Changing a nanobody against a cat flea export protein

The target was NTF2-related export protein 2-like, from the cat flea Ctenocephalides felis, and the sequence used may be a single domain of it. The site combined a helical surface with neighbouring strands and loops. The binder was a nanobody, numbered here sequentially rather than by an antibody scheme.

Target sequence: MEQIDNNTACQVAEAFVKVYYETMDKRRHGMADLYLDTGILVWNGNSSSGKEAIQKYLSDLPPSEHLTLTLDAQPVTGEEVGSQPTVLITVSGRVKYNPESTNVTRIPFFQNFLLTCQAGIWYIVSDTVRHQR

Starting nanobody: QVQLVESGGGLVQPGGSLRLSCAASRSLDDLFSMGWYRQAPGKERESVASHPLIGPEQYADSVKGRFTISRDNAKNTVYLQMNSLKPEDTAVYYCTTKEMGEKDYSWGQGTQVTVSS

Predicted structure:
Amino acid sequence: MEQIDNNTACQVAEAFVKVYYETMDKRRHGMADLYLDTGILVWNGNSSSGKEAIQKYLSDLPPSEHLTLTLDAQPVTGEEVGSQPTVLITVSGRVKYNPESTNVTRIPFFQNFLLTCQAGIWYIVSDTVRHQR
Amino acid sequence: QVQLVESGGGLVQPGGSLRLSCAASRSLDDLFSMGWYRQAPGKERESVASHPLIGPEQYADSVKGRFTISRDNAKNTVYLQMNSLKPEDTAVYYCTTKEMGEKDYSWGQGTQVTVSS
């Protein structure tokens, strides 16, 4: 099993979170590329499995503008995650949907990512998000 | 679909340097990854360097420490700086990218690099 230290996990997480939310907000059509072929998205309890299902689900959501407020990252070890470097990322923040409209609502959100590295490239294994209404 | 145009190839002596350029027809921020491949006569195309969207730049073992991939977002251009060139580096070099949301990679037409005395 290959392990990464806490500093590397934080560096990966900071880069990933920037890319994730910029892609989500500005380049939504590219979201599937961030996931493994077997990646899983759980959006307020709604599960999508695989790149095509995930892309369709996310593309059907309204335009968004995310503001991240907290970021935590830790390396994950153990037999359950296999031999590839793995990082758990936890994000909290606020998001505006339909940010160009006159009735903009800010919604708190909490999101967890499990990332793994394959051939030097980090991909999402699982992505779980919850919004507070 | 994005268009890629390579330039900067040529004939160089062993130990010399070349800088390849790959100009893209759209913003590099719209591209999932950028990379360089090469193909020598009679051999299969092989990866040389890549700049993934997330994670560090990657290099083939045969070019580590000699080649450097970089980007200039203002010019929508990716570079491959090739130093300490060897005859084994002789090949056609191709720029490649995957545009976000597209299934297939886009490729340039290639630029010839020849390293010989």

All structures and binding effects were computed, and none was measured. Each mutant was compared with the reference, the best design up to that point. At the outset this was the starting nanobody, which could not be placed reliably on the target.

The first mutant, G101->I in CDR3, was predicted to impair binding. It put a branched side chain where there had been none, but both models were too uncertain for contacts to explain the loss.

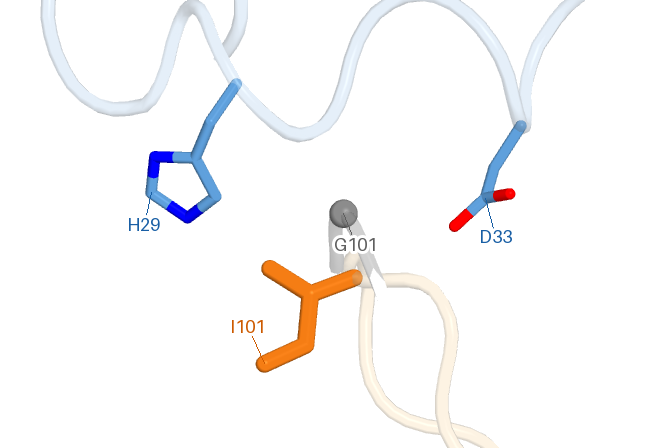
G101->I near target H29 and D33, with the old side chain gray, the new one orange and target residues blue. Each close-up shows one of several predicted models, with close polar atoms joined by dashes; a bond that most other predictions lack is treated as absent in the text.

K103->L, also in CDR3, left predicted binding about the same. Trading a positive charge for a hydrophobic group did nothing to settle the nanobody's placement.

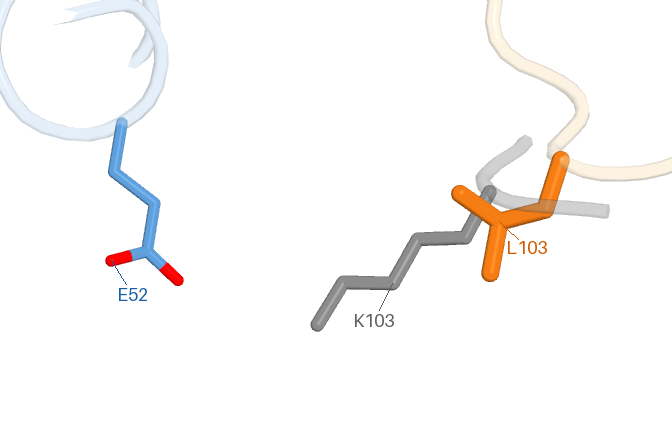
K103->L with target E52.

In CDR2, L53->F made predicted binding weaker. Phenylalanine is larger and more rigid than leucine, but with neither complex well defined, the cause stayed open.

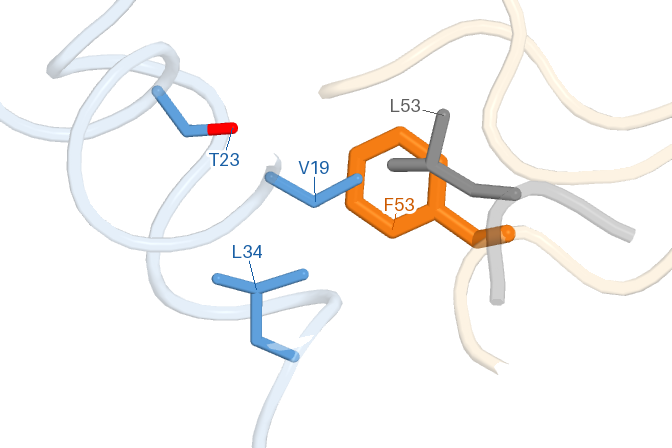
L53->F with target V19, T23 and L34.

Next door, P52->K was predicted to impair binding. A rigid ring gave way to a flexible, charged chain, again without dependable contacts to compare.

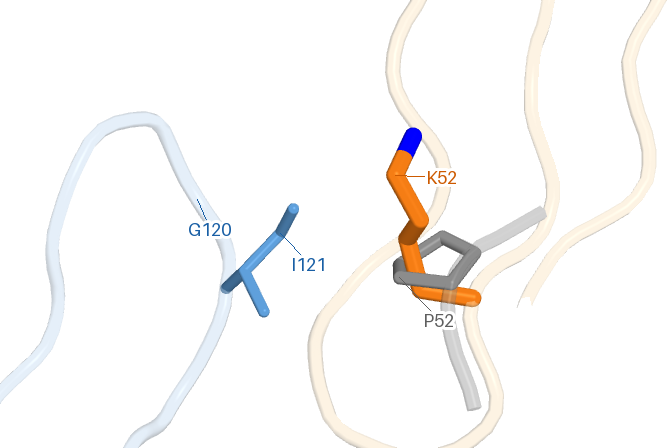
P52->K with target G120 and I121.

With M100->L in CDR3, predicted binding was stronger. The nanobody now had a credible position, in which L100 lightly brushed target R27, H29, G30 and D33. Such slight contacts hardly explained the gain, though the less flexible leucine may have helped settle the loop. This mutant became the reference.

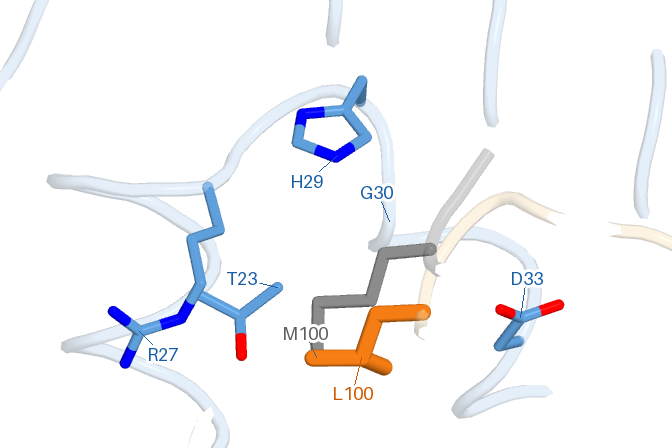
M100->L with target R27, H29, G30 and D33.

K98->H in CDR3 weakened predicted binding. The lysine had formed a salt bridge with target D33, whereas the mutant could not be placed with confidence. Histidine is shorter and mostly neutral, so it probably made a poor partner for the aspartate.

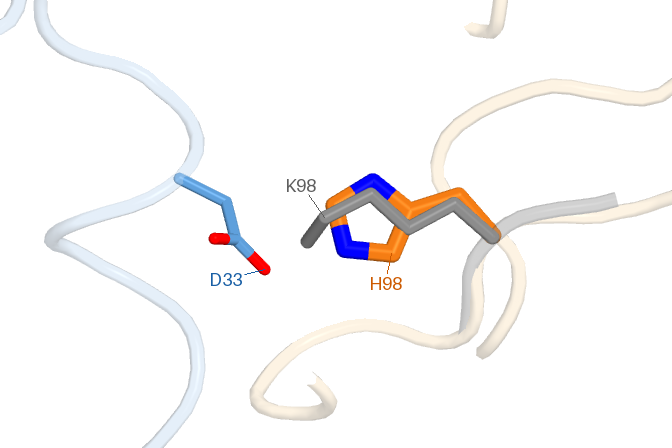
K98->H with target D33.

Back in CDR2, P52->L was predicted to impair binding. The proline had only grazed target G120 and I121, yet the placement became uncertain without it. Since lysine had also fared worse, proline's contribution may have been to shape the loop.

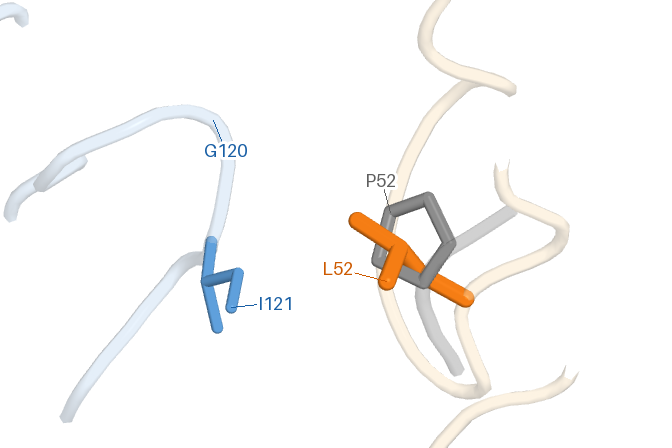
P52->L with target G120 and I121.

Predicted binding was weaker with L53->V. The leucine had rested against target V19, and valine left no reliable arrangement. With both a larger and a smaller hydrophobic residue doing worse, this spot seemed to suit leucine's particular reach and shape.

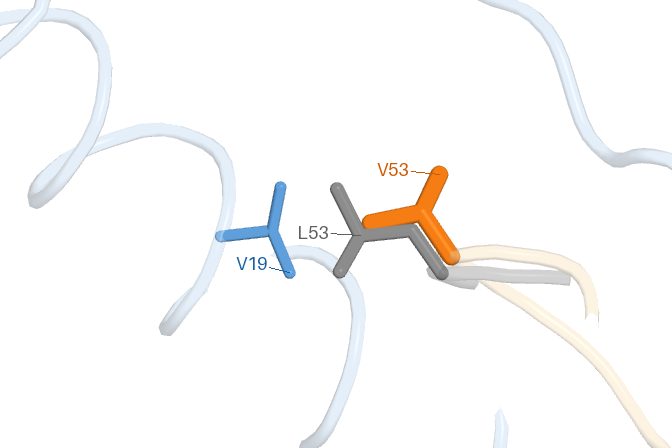
L53->V with target V19.

F32->L in CDR1 was predicted to impair binding. The phenylalanine had lain against target D33, I121 and Y123, and the leucine mutant had no trustworthy position. A broad, flat ring probably spanned those residues better than a smaller aliphatic group could.

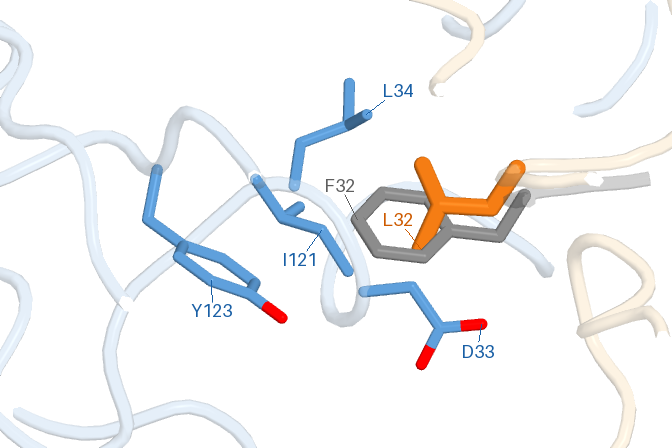
F32->L with target D33, I121 and Y123.

For G101->T, predicted binding was much weaker. The glycine's backbone had been hydrogen-bonded to target D33, and with threonine the complex became poorly defined. A side chain here may have crowded that close approach.

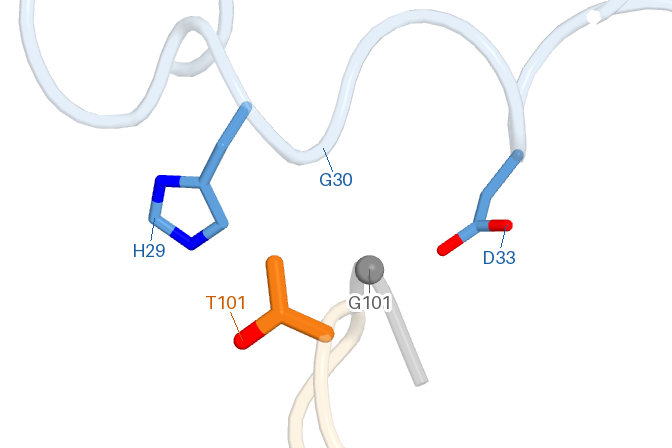
G101->T with target H29, G30 and D33.

G101->R was predicted to impair binding severely. Arginine might in principle have paired with target D33, but the model that had shown the backbone hydrogen bond gave way to an uncertain one. Hydrophobic, polar and charged replacements had all lost, suggesting a need for glycine's small size or backbone freedom.

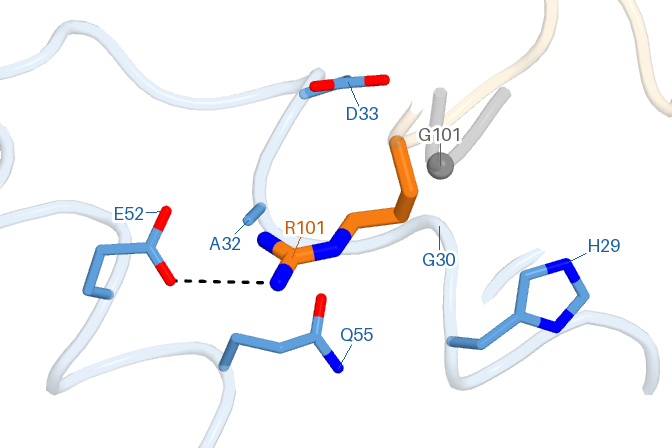
G101->R with target H29, D33, E52 and Q55.

I54->L in CDR2 made predicted binding much stronger. The isoleucine had sat against target F16, V19 and W122. Leucine kept the contacts with F16 and V19, and its backbone formed a hydrogen bond with the backbone of W122. Moving the branch one carbon farther from the main chain plausibly let the loop lie closer to the target strand. The new reference carried L54 along with L100.

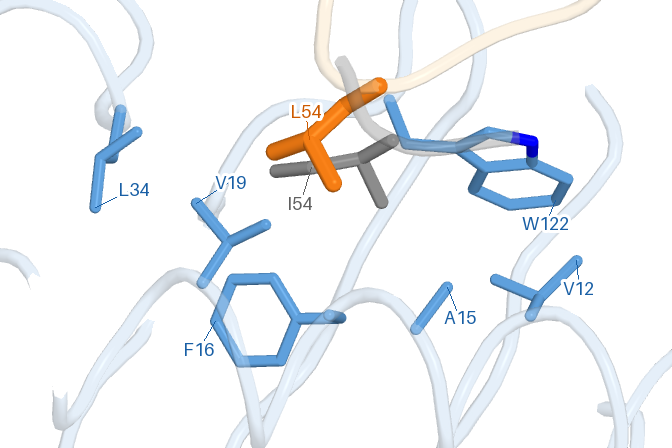
I54->L with target F16, V19 and W122.

With G55->V, predicted binding was far weaker. The glycine had made only glancing contact with target G120 and W122, and valine left the placement in doubt. The loop may have needed a bend here that a branched residue adopts poorly.

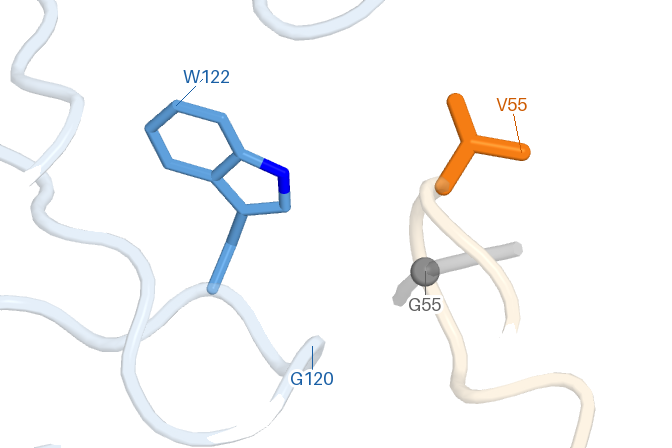
G55->V with target G120 and W122.

P56->Y was predicted to improve binding. Where proline had just skimmed target G120, tyrosine lay against C117, G120 and W122, with a backbone-to-backbone hydrogen bond to G120 and a further hydrogen bond to W122. Elsewhere, binder L54 gained contact with target A15, while binder Q58 lost its hydrogen bond to the backbone of target A119. The ring's surface, and a backbone NH that proline lacks, probably outweighed that loss. Y56 joined both leucines in the reference.

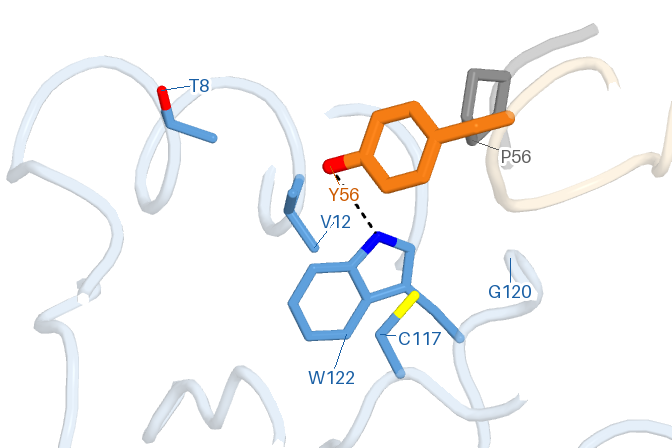
P56->Y with target C117, G120 and W122.

Y56->E gave weaker predicted binding. Glutamate retained the backbone hydrogen bond to target G120 but lost the ring's contacts and the hydrogen bond to W122. This suggested that tyrosine's side chain mattered in its own right, and that a charged chain was a poor substitute on this largely nonpolar patch.

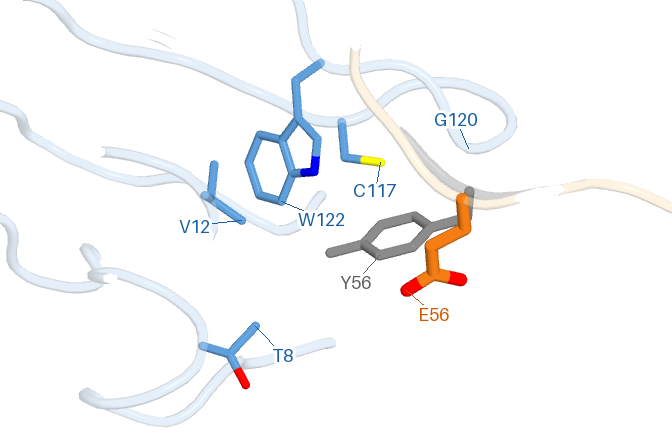
Y56->E with target C117, G120 and W122.

After K98->R, predicted binding was essentially unchanged. Arginine formed a salt bridge with target D33 just as lysine had. Taken with the histidine result, this pointed to a need for a long, positive side chain. The reference kept lysine.

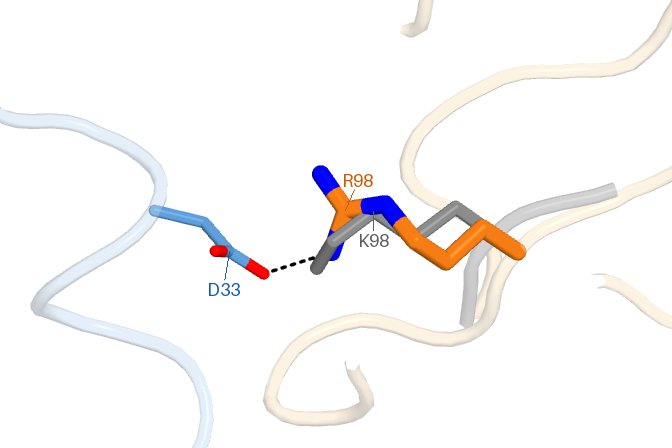
K98->R with target D33.

L54->K was predicted to impair binding greatly. Leucine had nestled against target A15, F16 and V19 while its backbone bonded to W122, and the lysine mutant could not be positioned reliably. Burying a charge among those hydrophobic residues was probably too costly.

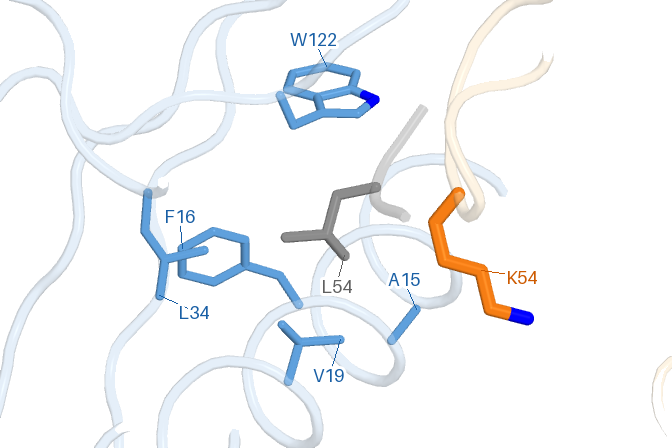
L54->K with target A15, F16, V19 and W122.

G55->T made predicted binding much weaker. Glycine's light contacts with target G120, I121 and W122 gave way to an ill-defined complex. Threonine is polar but branched like valine, so their shared loss pointed to bulk or backbone geometry more than polarity.

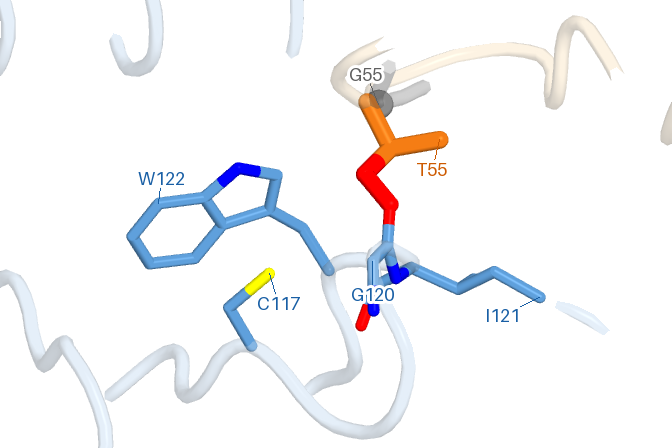
G55->T with target G120, I121 and W122.

The best design overall carried I54->L, P56->Y and M100->L. Its predicted binding was far stronger than that of the starting nanobody, and its interface was modelled with confidence.

Final nanobody: QVQLVESGGGLVQPGGSLRLSCAASRSLDDLFSMGWYRQAPGKERESVASHPLLGYEQYADSVKGRFTISRDNAKNTVYLQMNSLKPEDTAVYYCTTKELGEKDYSWGQGTQVTVSS

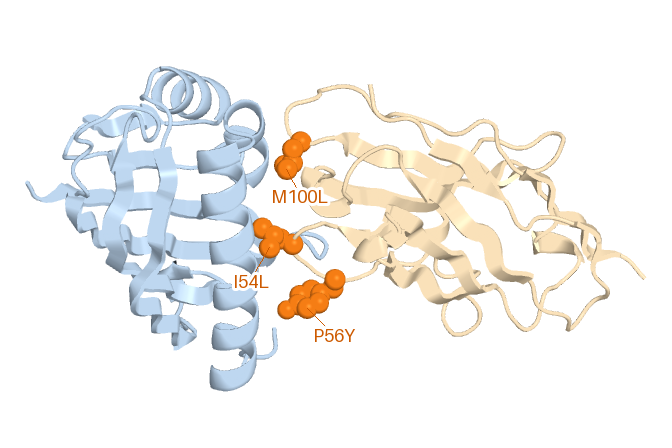
The whole final complex, with the target pale blue, the binder pale orange and the side chains that differ from the start as orange spheres.

What the predictions favored against this target was, above all, a closely fitted hydrophobic CDR2. Binder L53 met target V19, L54 covered A15, F16 and V19, and the aromatic Y56 covered C117, G120 and W122. Backbone hydrogen bonds from L54 to target W122 and from Y56 to target G120 secured that loop, with P52 resting on target I121 and glycine preferred at 55.

The other anchor was target D33. It favored lysine or arginine at binder position 98, the ring of F32 alongside, and glycine at 101 for a backbone hydrogen bond. Leucine was preferred to methionine at 100, where the final model showed a backbone hydrogen bond to target H29. In CDR1, D30 formed a salt bridge with target R27 and D29 sat near the like-charged target E22, but neither position was tested.

The predictions argued against replacing binder G55, G101 or P52, resizing L53, shrinking F32, putting histidine at 98, or bringing lysine to 54 or glutamate to 56.